User: The target is E2 family protein E from Burkholderiales.

Target sequence: MGPTDLHVERLREREPDLRLQFLPDGSQLISIPNVALPVGWNKPATEVHLVVPLGYPFAQPDCFWADTDLRLSSGALPQNAALSTPIPHMPSQAALWFSWHLQAWNAARDDLLTWLTVIRQRLGQPV

Starting minibinder: DDRFLYFLRQALEEAARPIEEWLDYFEELARGGGGDPEEIERRFRRMLRQAIRYVYRQARRNYRRWRRRHHHHHHHHHHQ

Predicted starting complex, target first:
Amino acid sequence: MGPTDLHVERLREREPDLRLQFLPDGSQLISIPNVALPVGWNKPATEVHLVVPLGYPFAQPDCFWADTDLRLSSGALPQNAALSTPIPHMPSQAALWFSWHLQAWNAARDDLLTWLTVIRQRLGQPV
Amino acid sequence: DDRFLYFLRQALEEAARPIEEWLDYFEELARGGGGDPEEIERRFRRMLRQAIRYVYRQARRNYRRWRRRHHHHHHHHHHQ
């Protein structure tokens, strides 16, 4: 079991229902069902997808995807989001892409739970 | 000035643990006969490329932060 696998298992301890699949380039797609959303979105929860890149943890996870029908309660697309950027290597799976980044990634300290926390913080703001 | 090299050394030292964790894993694969030597080398090269890019990026970030702080204070002694 390699260092990346250890980080995935740490995430699974906190998110036991996550699904993992290898993408064609050898990176890994993690899908976490039923991520809770606050008031201000059009639904109470979304599935979230994130990619563990090749070269992790020196390469950081970046951006994420949610359900293709996720919207603000007004019906508008949220900020920093688009329908035109599919999950890598999965062009037939509709998803809502979020352009979101952790600016101060530290390969010695941060992990996939760090990234999920950043994702939850973004989704905690229905804008 | 050697400020950038100072920050480069710091970034290397910070990256040492995750690099060592990967090295321990590659040693385990080699010792246990658990992989194709060519694939182990390919994975090792990929890890090294990403580690070097990370180290450089961290050093640049810290150097730019240091430079901003020190350029703000260089005028004080001219007003006595």

Expert: All structures and binding outcomes discussed here are computed predictions, not measurements.

User: What does Y54→H do in the binder's second helix?

Expert: Predicted binding is reduced. Tyrosine rests against the target's F58 and A107 and hydrogen bonds to the A107 backbone. Histidine keeps these interactions and also reaches target W105 and N106, but binder P18 loses target A108, and binder R57 loses its hydrogen bond to the F58 backbone. Those losses may outweigh the gains.

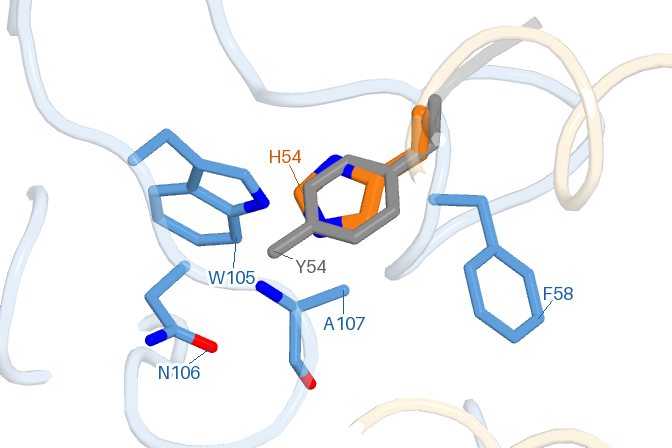
Binder Y54→H, with the old side chain in gray, the new one in orange, and target F58, W105, N106 and A107 in blue. Only one of the repeated predictions is pictured each time, with dashes for its possible hydrogen bonds; only those that persist from model to model count as bonds in the text.

User: How about Y25→F in the first helix?

Expert: This variant is predicted to bind worse. Tyrosine lies along the target's M1, G2 and P3, while phenylalanine meets only M1 and G2. The hydroxyl may help position the ring against this end of the target chain.

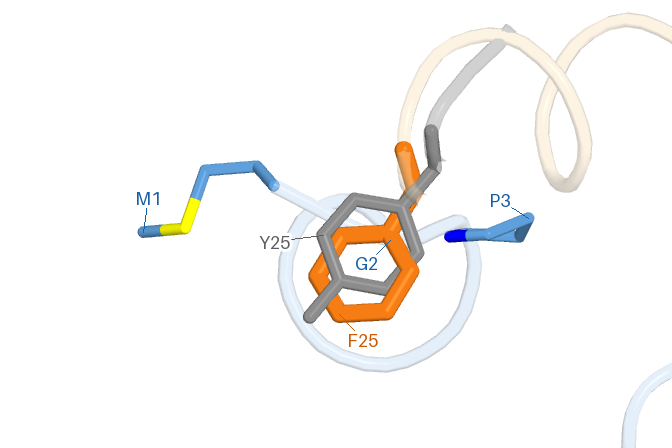
Y25→F beside target M1, G2 and P3.

User: And P18→F, in the same helix?

Expert: Predicted binding is far weaker. Proline fits against target F58 and A108, whereas the phenylalanine variant cannot be placed reliably on the target. A large ring probably needs more room than this spot offers.

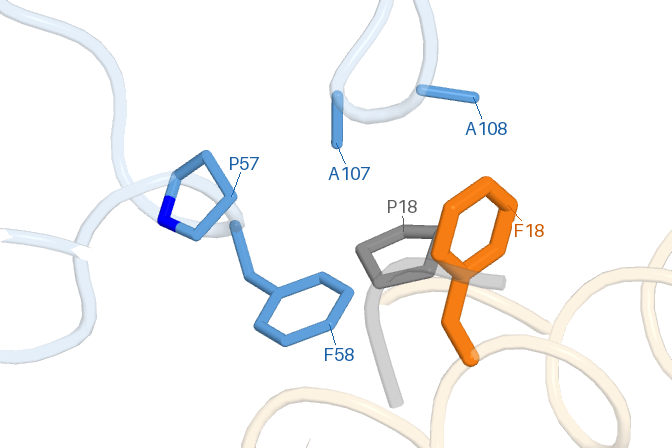
P18→F laid onto the earlier design's pose, with target P57, F58, A107 and A108.

User: What happens next door with R17→W?

Expert: It ranks far worse. Arginine donates a hydrogen bond to the backbone of target A108, a residue that tryptophan only grazes. A long, flexible donor seems better suited to reaching that backbone than a rigid ring.

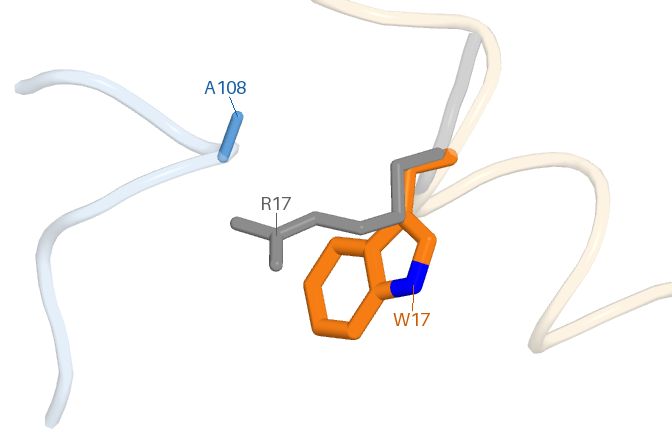
R17→W near target A108.

User: What about E14→F, earlier in the first helix?

Expert: The mutation is predicted to diminish binding sharply. Glutamate only brushes target N106 and A108, and with phenylalanine no dependable binding arrangement emerges. This peripheral position may prefer a charged, water-loving side chain, though such light contacts do not explain so large a drop.

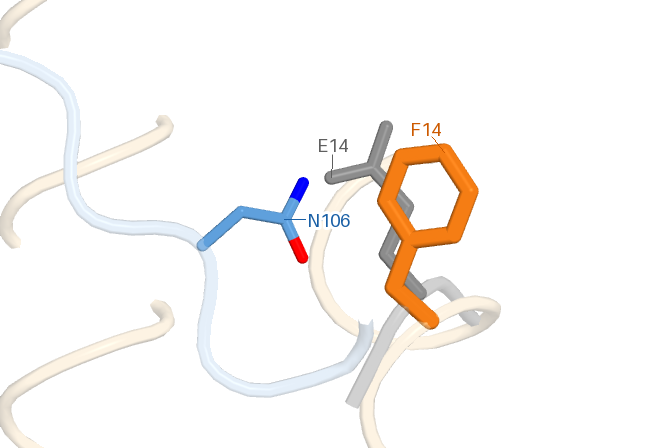
E14→F superimposed on the earlier design's pose, near target N106.

User: How does the neighboring A15→M fare?

Expert: Predicted binding is greatly reduced. Alanine scarcely reaches target F58, while methionine presses against F58, A107 and A108. The added contact does not account for the result, but a longer side chain might crowd the helix's approach to these loops.

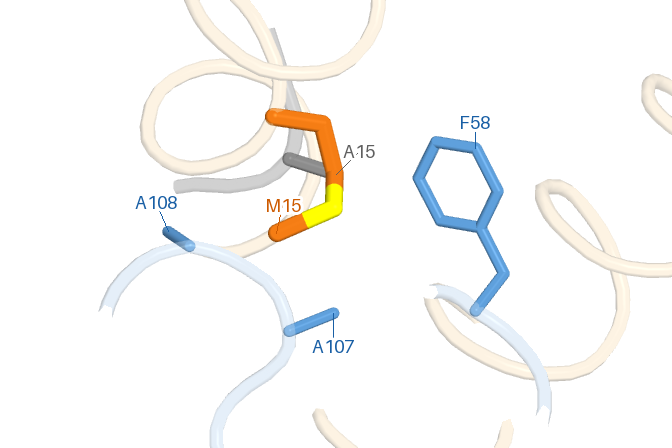
A15→M with target F58, A107 and A108.

User: What does Y54→R do in the second helix?

Expert: This variant is predicted to bind far worse. Tyrosine offers a ring to target F58 and a hydrogen bond to the A107 backbone, and with arginine the binder's placement becomes uncertain. Arginine can donate hydrogen bonds too, but its charged tip is probably a poor substitute for a ring on this nonpolar patch.

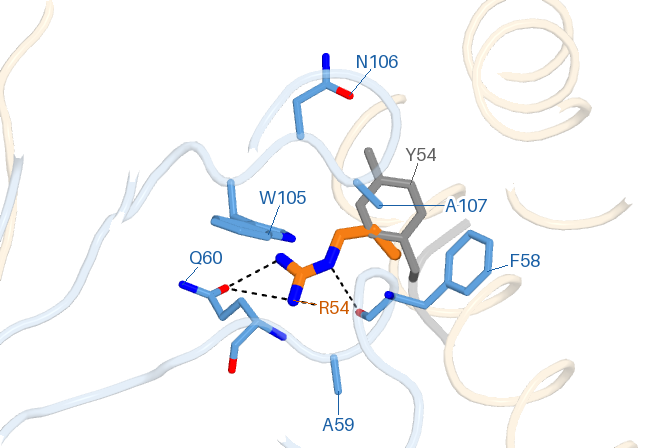
Y54→R among target F58, A59, Q60, W105, N106 and A107.

User: And E14→Y in the first helix?

Expert: It ranks worse, so the starting design remains the running best. Tyrosine settles against target N106, which glutamate only skims, and binder P18 gains contact with target P57. These gains leave the decline unexplained, although losing the charge could matter, as with phenylalanine.

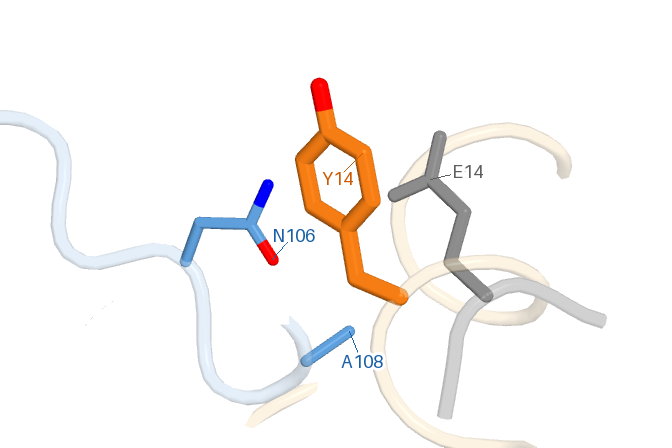
E14→Y beside target N106 and A108.

User: What comes of I19→L, also in the first helix?

Expert: Predicted binding is improved, and this variant becomes the running best. Both side chains contact target F58, but with leucine, binder M47 also reaches target G55. Moving the branch point away from the backbone preserves size and nonpolar character, and may let the helices settle more comfortably around F58.

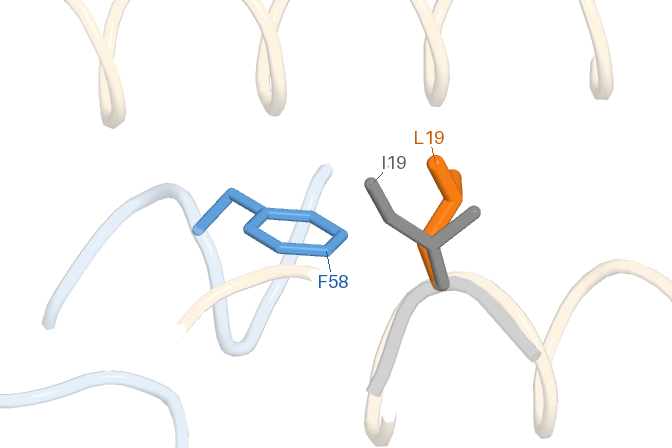
I19→L next to target F58.

User: With L19 carried forward, what does Y54→L do?

Expert: Predicted binding is much weaker. In the running best, tyrosine touches target F58, N106 and A107 and hydrogen bonds to the A107 backbone. The leucine variant yields no trustworthy placement. Nonpolar bulk alone appears insufficient, since histidine, the least damaging replacement here, retains both a ring and the hydrogen bond.

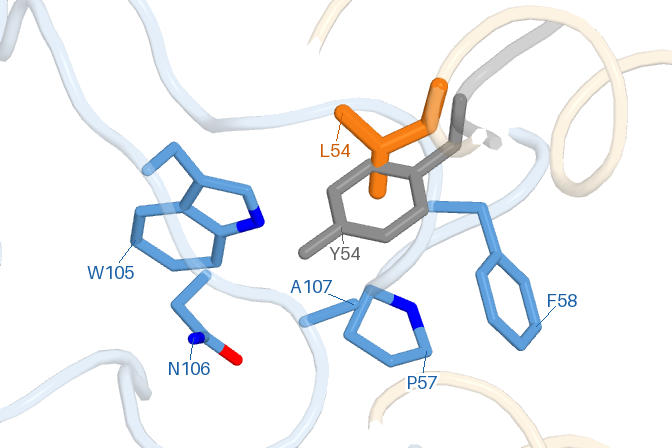
Y54→L with target P57, F58, W105, N106 and A107.

User: How does E14→M compare with the running best?

Expert: It is predicted to bind worse. Methionine turns glutamate's glancing contact with target N106 into a fuller one, while binder Q58 loses a hydrogen bond to the backbone of target W105. Phenylalanine, tyrosine and methionine all fall short here, suggesting that this edge favors glutamate over greasier residues.

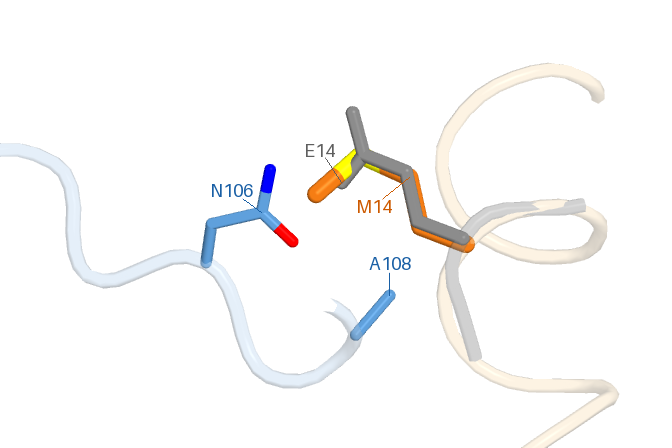
E14→M near target N106 and A108.

User: What about P18→V in the first helix?

Expert: The mutation is predicted to boost binding, and it joins L19 in the running best. Valine keeps proline's contacts with target F58 and A108, gives up A107, and the binder shifts on the target. Binder A15 now meets F58, and binder E21 lies against target L6 and forms a salt bridge with target R10. In exchange, binder W22 loses target P3 and its hydrogen bond to the target's Y56 backbone, and binder Y25 leaves target M1.

Valine is compact, unlike phenylalanine, and restores the backbone NH that proline lacks. That may relax the helix into its new position.

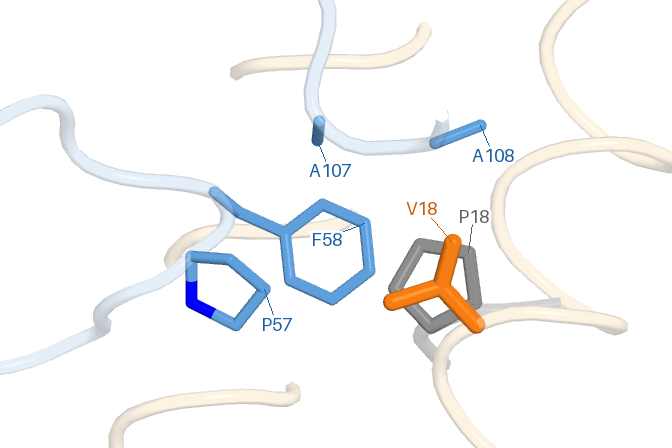
P18→V with target P57, F58, A107 and A108.

User: On that design, what does Q50→L do in the second helix?

Expert: Predicted binding is reduced. Glutamine spans target G55, F58 and A59, but leucine misses A59 and the binder moves again. Binder E14 gains packing and a hydrogen bond with target N106, and binder V18 reaches target P57. However, binder E21 loses target L6 and the R10 salt bridge, and binder W22 loses target D5. Those interactions may be worth more than their replacements.

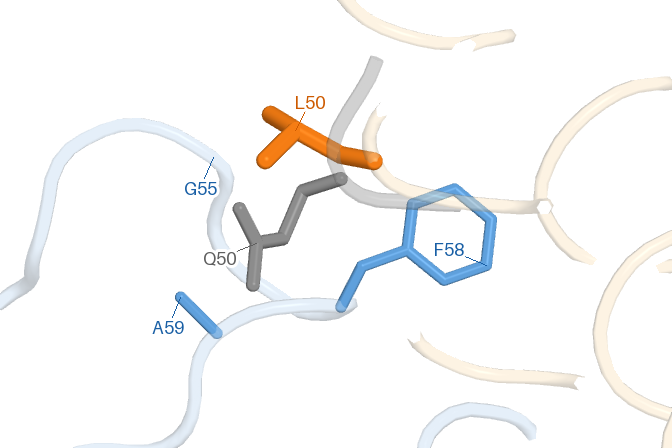
Q50→L beside target G55, F58 and A59.

User: And V18→I in the first helix?

Expert: Predicted binding is essentially unchanged, so valine stays. Isoleucine holds the same contacts with target F58 and A108 and adds A107. The site seems to accommodate an extra carbon without rewarding it.

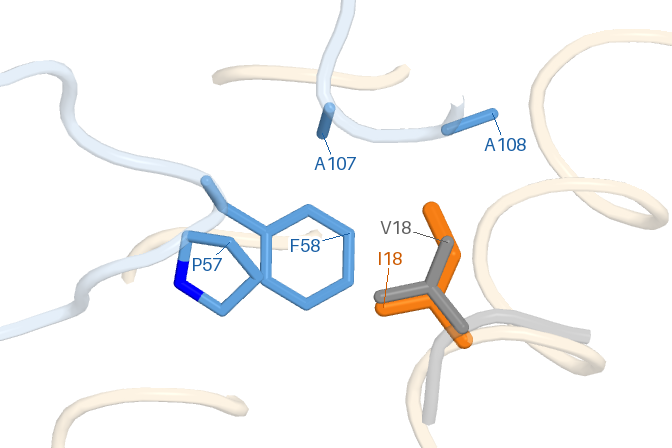
V18→I among target P57, F58, A107 and A108.

User: How does R61→L fare, farther along the second helix?

Expert: It ranks about the same and is not carried forward. Arginine leans on target A104, which leucine hardly reaches, so that contact probably contributes little.

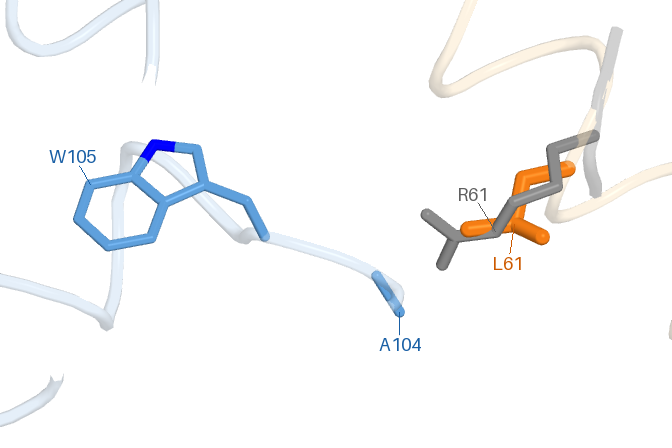
R61→L near target A104 and W105.

User: What about P37→V, near the start of that helix?

Expert: Predicted binding holds roughly level, and proline stays. Neither residue makes lasting contact with the target. Binder Y25 picks up target T4, with no evident benefit.

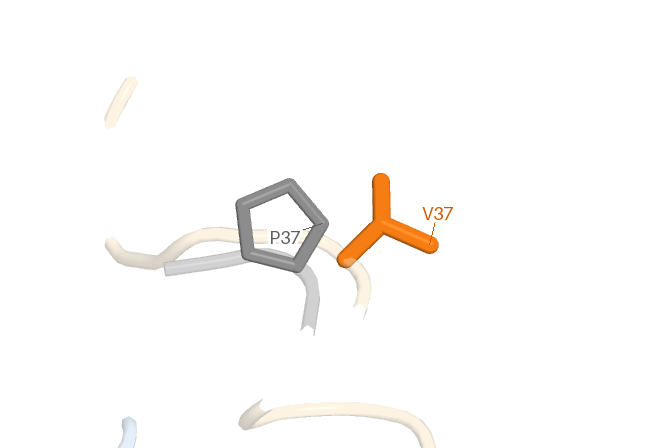
P37→V, with no target residue close enough to be drawn.

User: What does M47→F do in the second helix?

Expert: This variant is predicted to bind far worse. Methionine nestles against target P57 and F58, whereas phenylalanine meets G55 and F58. Binder V18 gains target P57 and A107, binder W22 trades target D5 and L6 for P3, and binder E21 also loses L6. The rigid ring may fit less well than flexible methionine, disturbing the first helix's hold around L6.

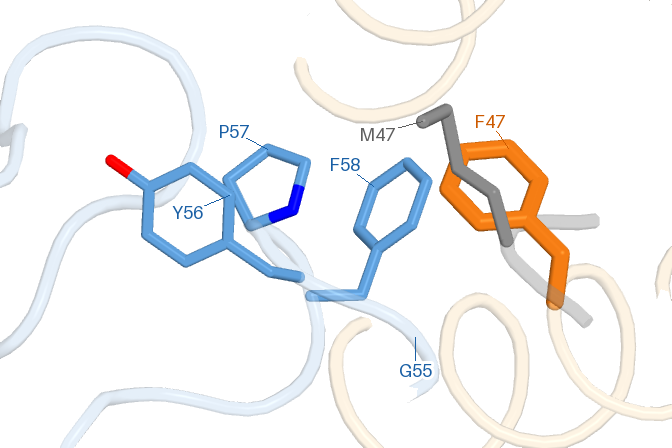
M47→F with target G55, Y56, P57 and F58.

User: Which design is best overall?

Expert: The design carrying I19→L and P18→V, which ranks far better than the start and has a confidently predicted interface.

Its sequence: DDRFLYFLRQALEEAARVLEEWLDYFEELARGGGGDPEEIERRFRRMLRQAIRYVYRQARRNYRRWRRRHHHHHHHHHHQ

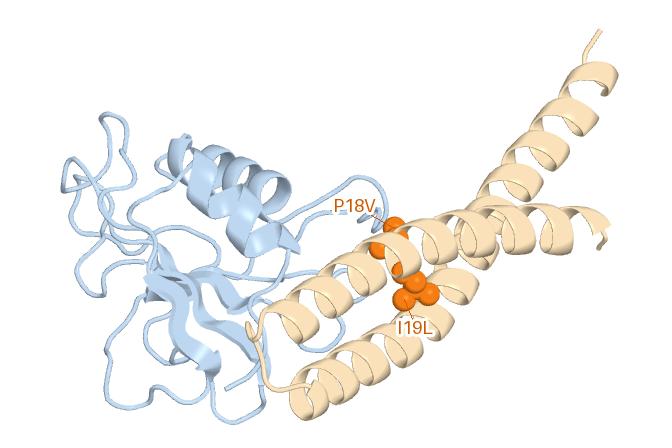
The whole final complex, with the target in pale blue, the binder in pale orange, and the side chains changed by P18→V and I19→L as orange spheres.

User: What does this target want from a binder?

Expert: The predictions favor a snug, mostly nonpolar cradle around target F58, formed by binder A15, V18, L19, M47, Q50, A51 and Y54. Among the residues tried, they prefer small alanine at 15, valine or isoleucine at 18, leucine at 19, flexible methionine at 47 and glutamine at 50. Position 54 does best with tyrosine, which combines a ring with a hydrogen bond to the target's A107 backbone. Beside the cradle, charged E14 and R17 are favored over their more hydrophobic replacements.

A second modelled patch holds the start of the target chain. Binder W22 and Y25 cover target D5 and L6, with tyrosine preferred to phenylalanine at 25 in the starting design. Binder F26, L29 and I40 surround target P3, and salt bridges join binder E21 to target R10 and binder R43 to target D5. Apart from Y25, these roles rest on contacts alone, without direct mutations.

The predictions argue against bulk at binder positions 15 and 18, a rigid ring at 17 or 47, greasy replacements at 14 or 50, and giving up Y54. They favor modest changes of shape around target F58 over larger side chains that simply touch more of the target.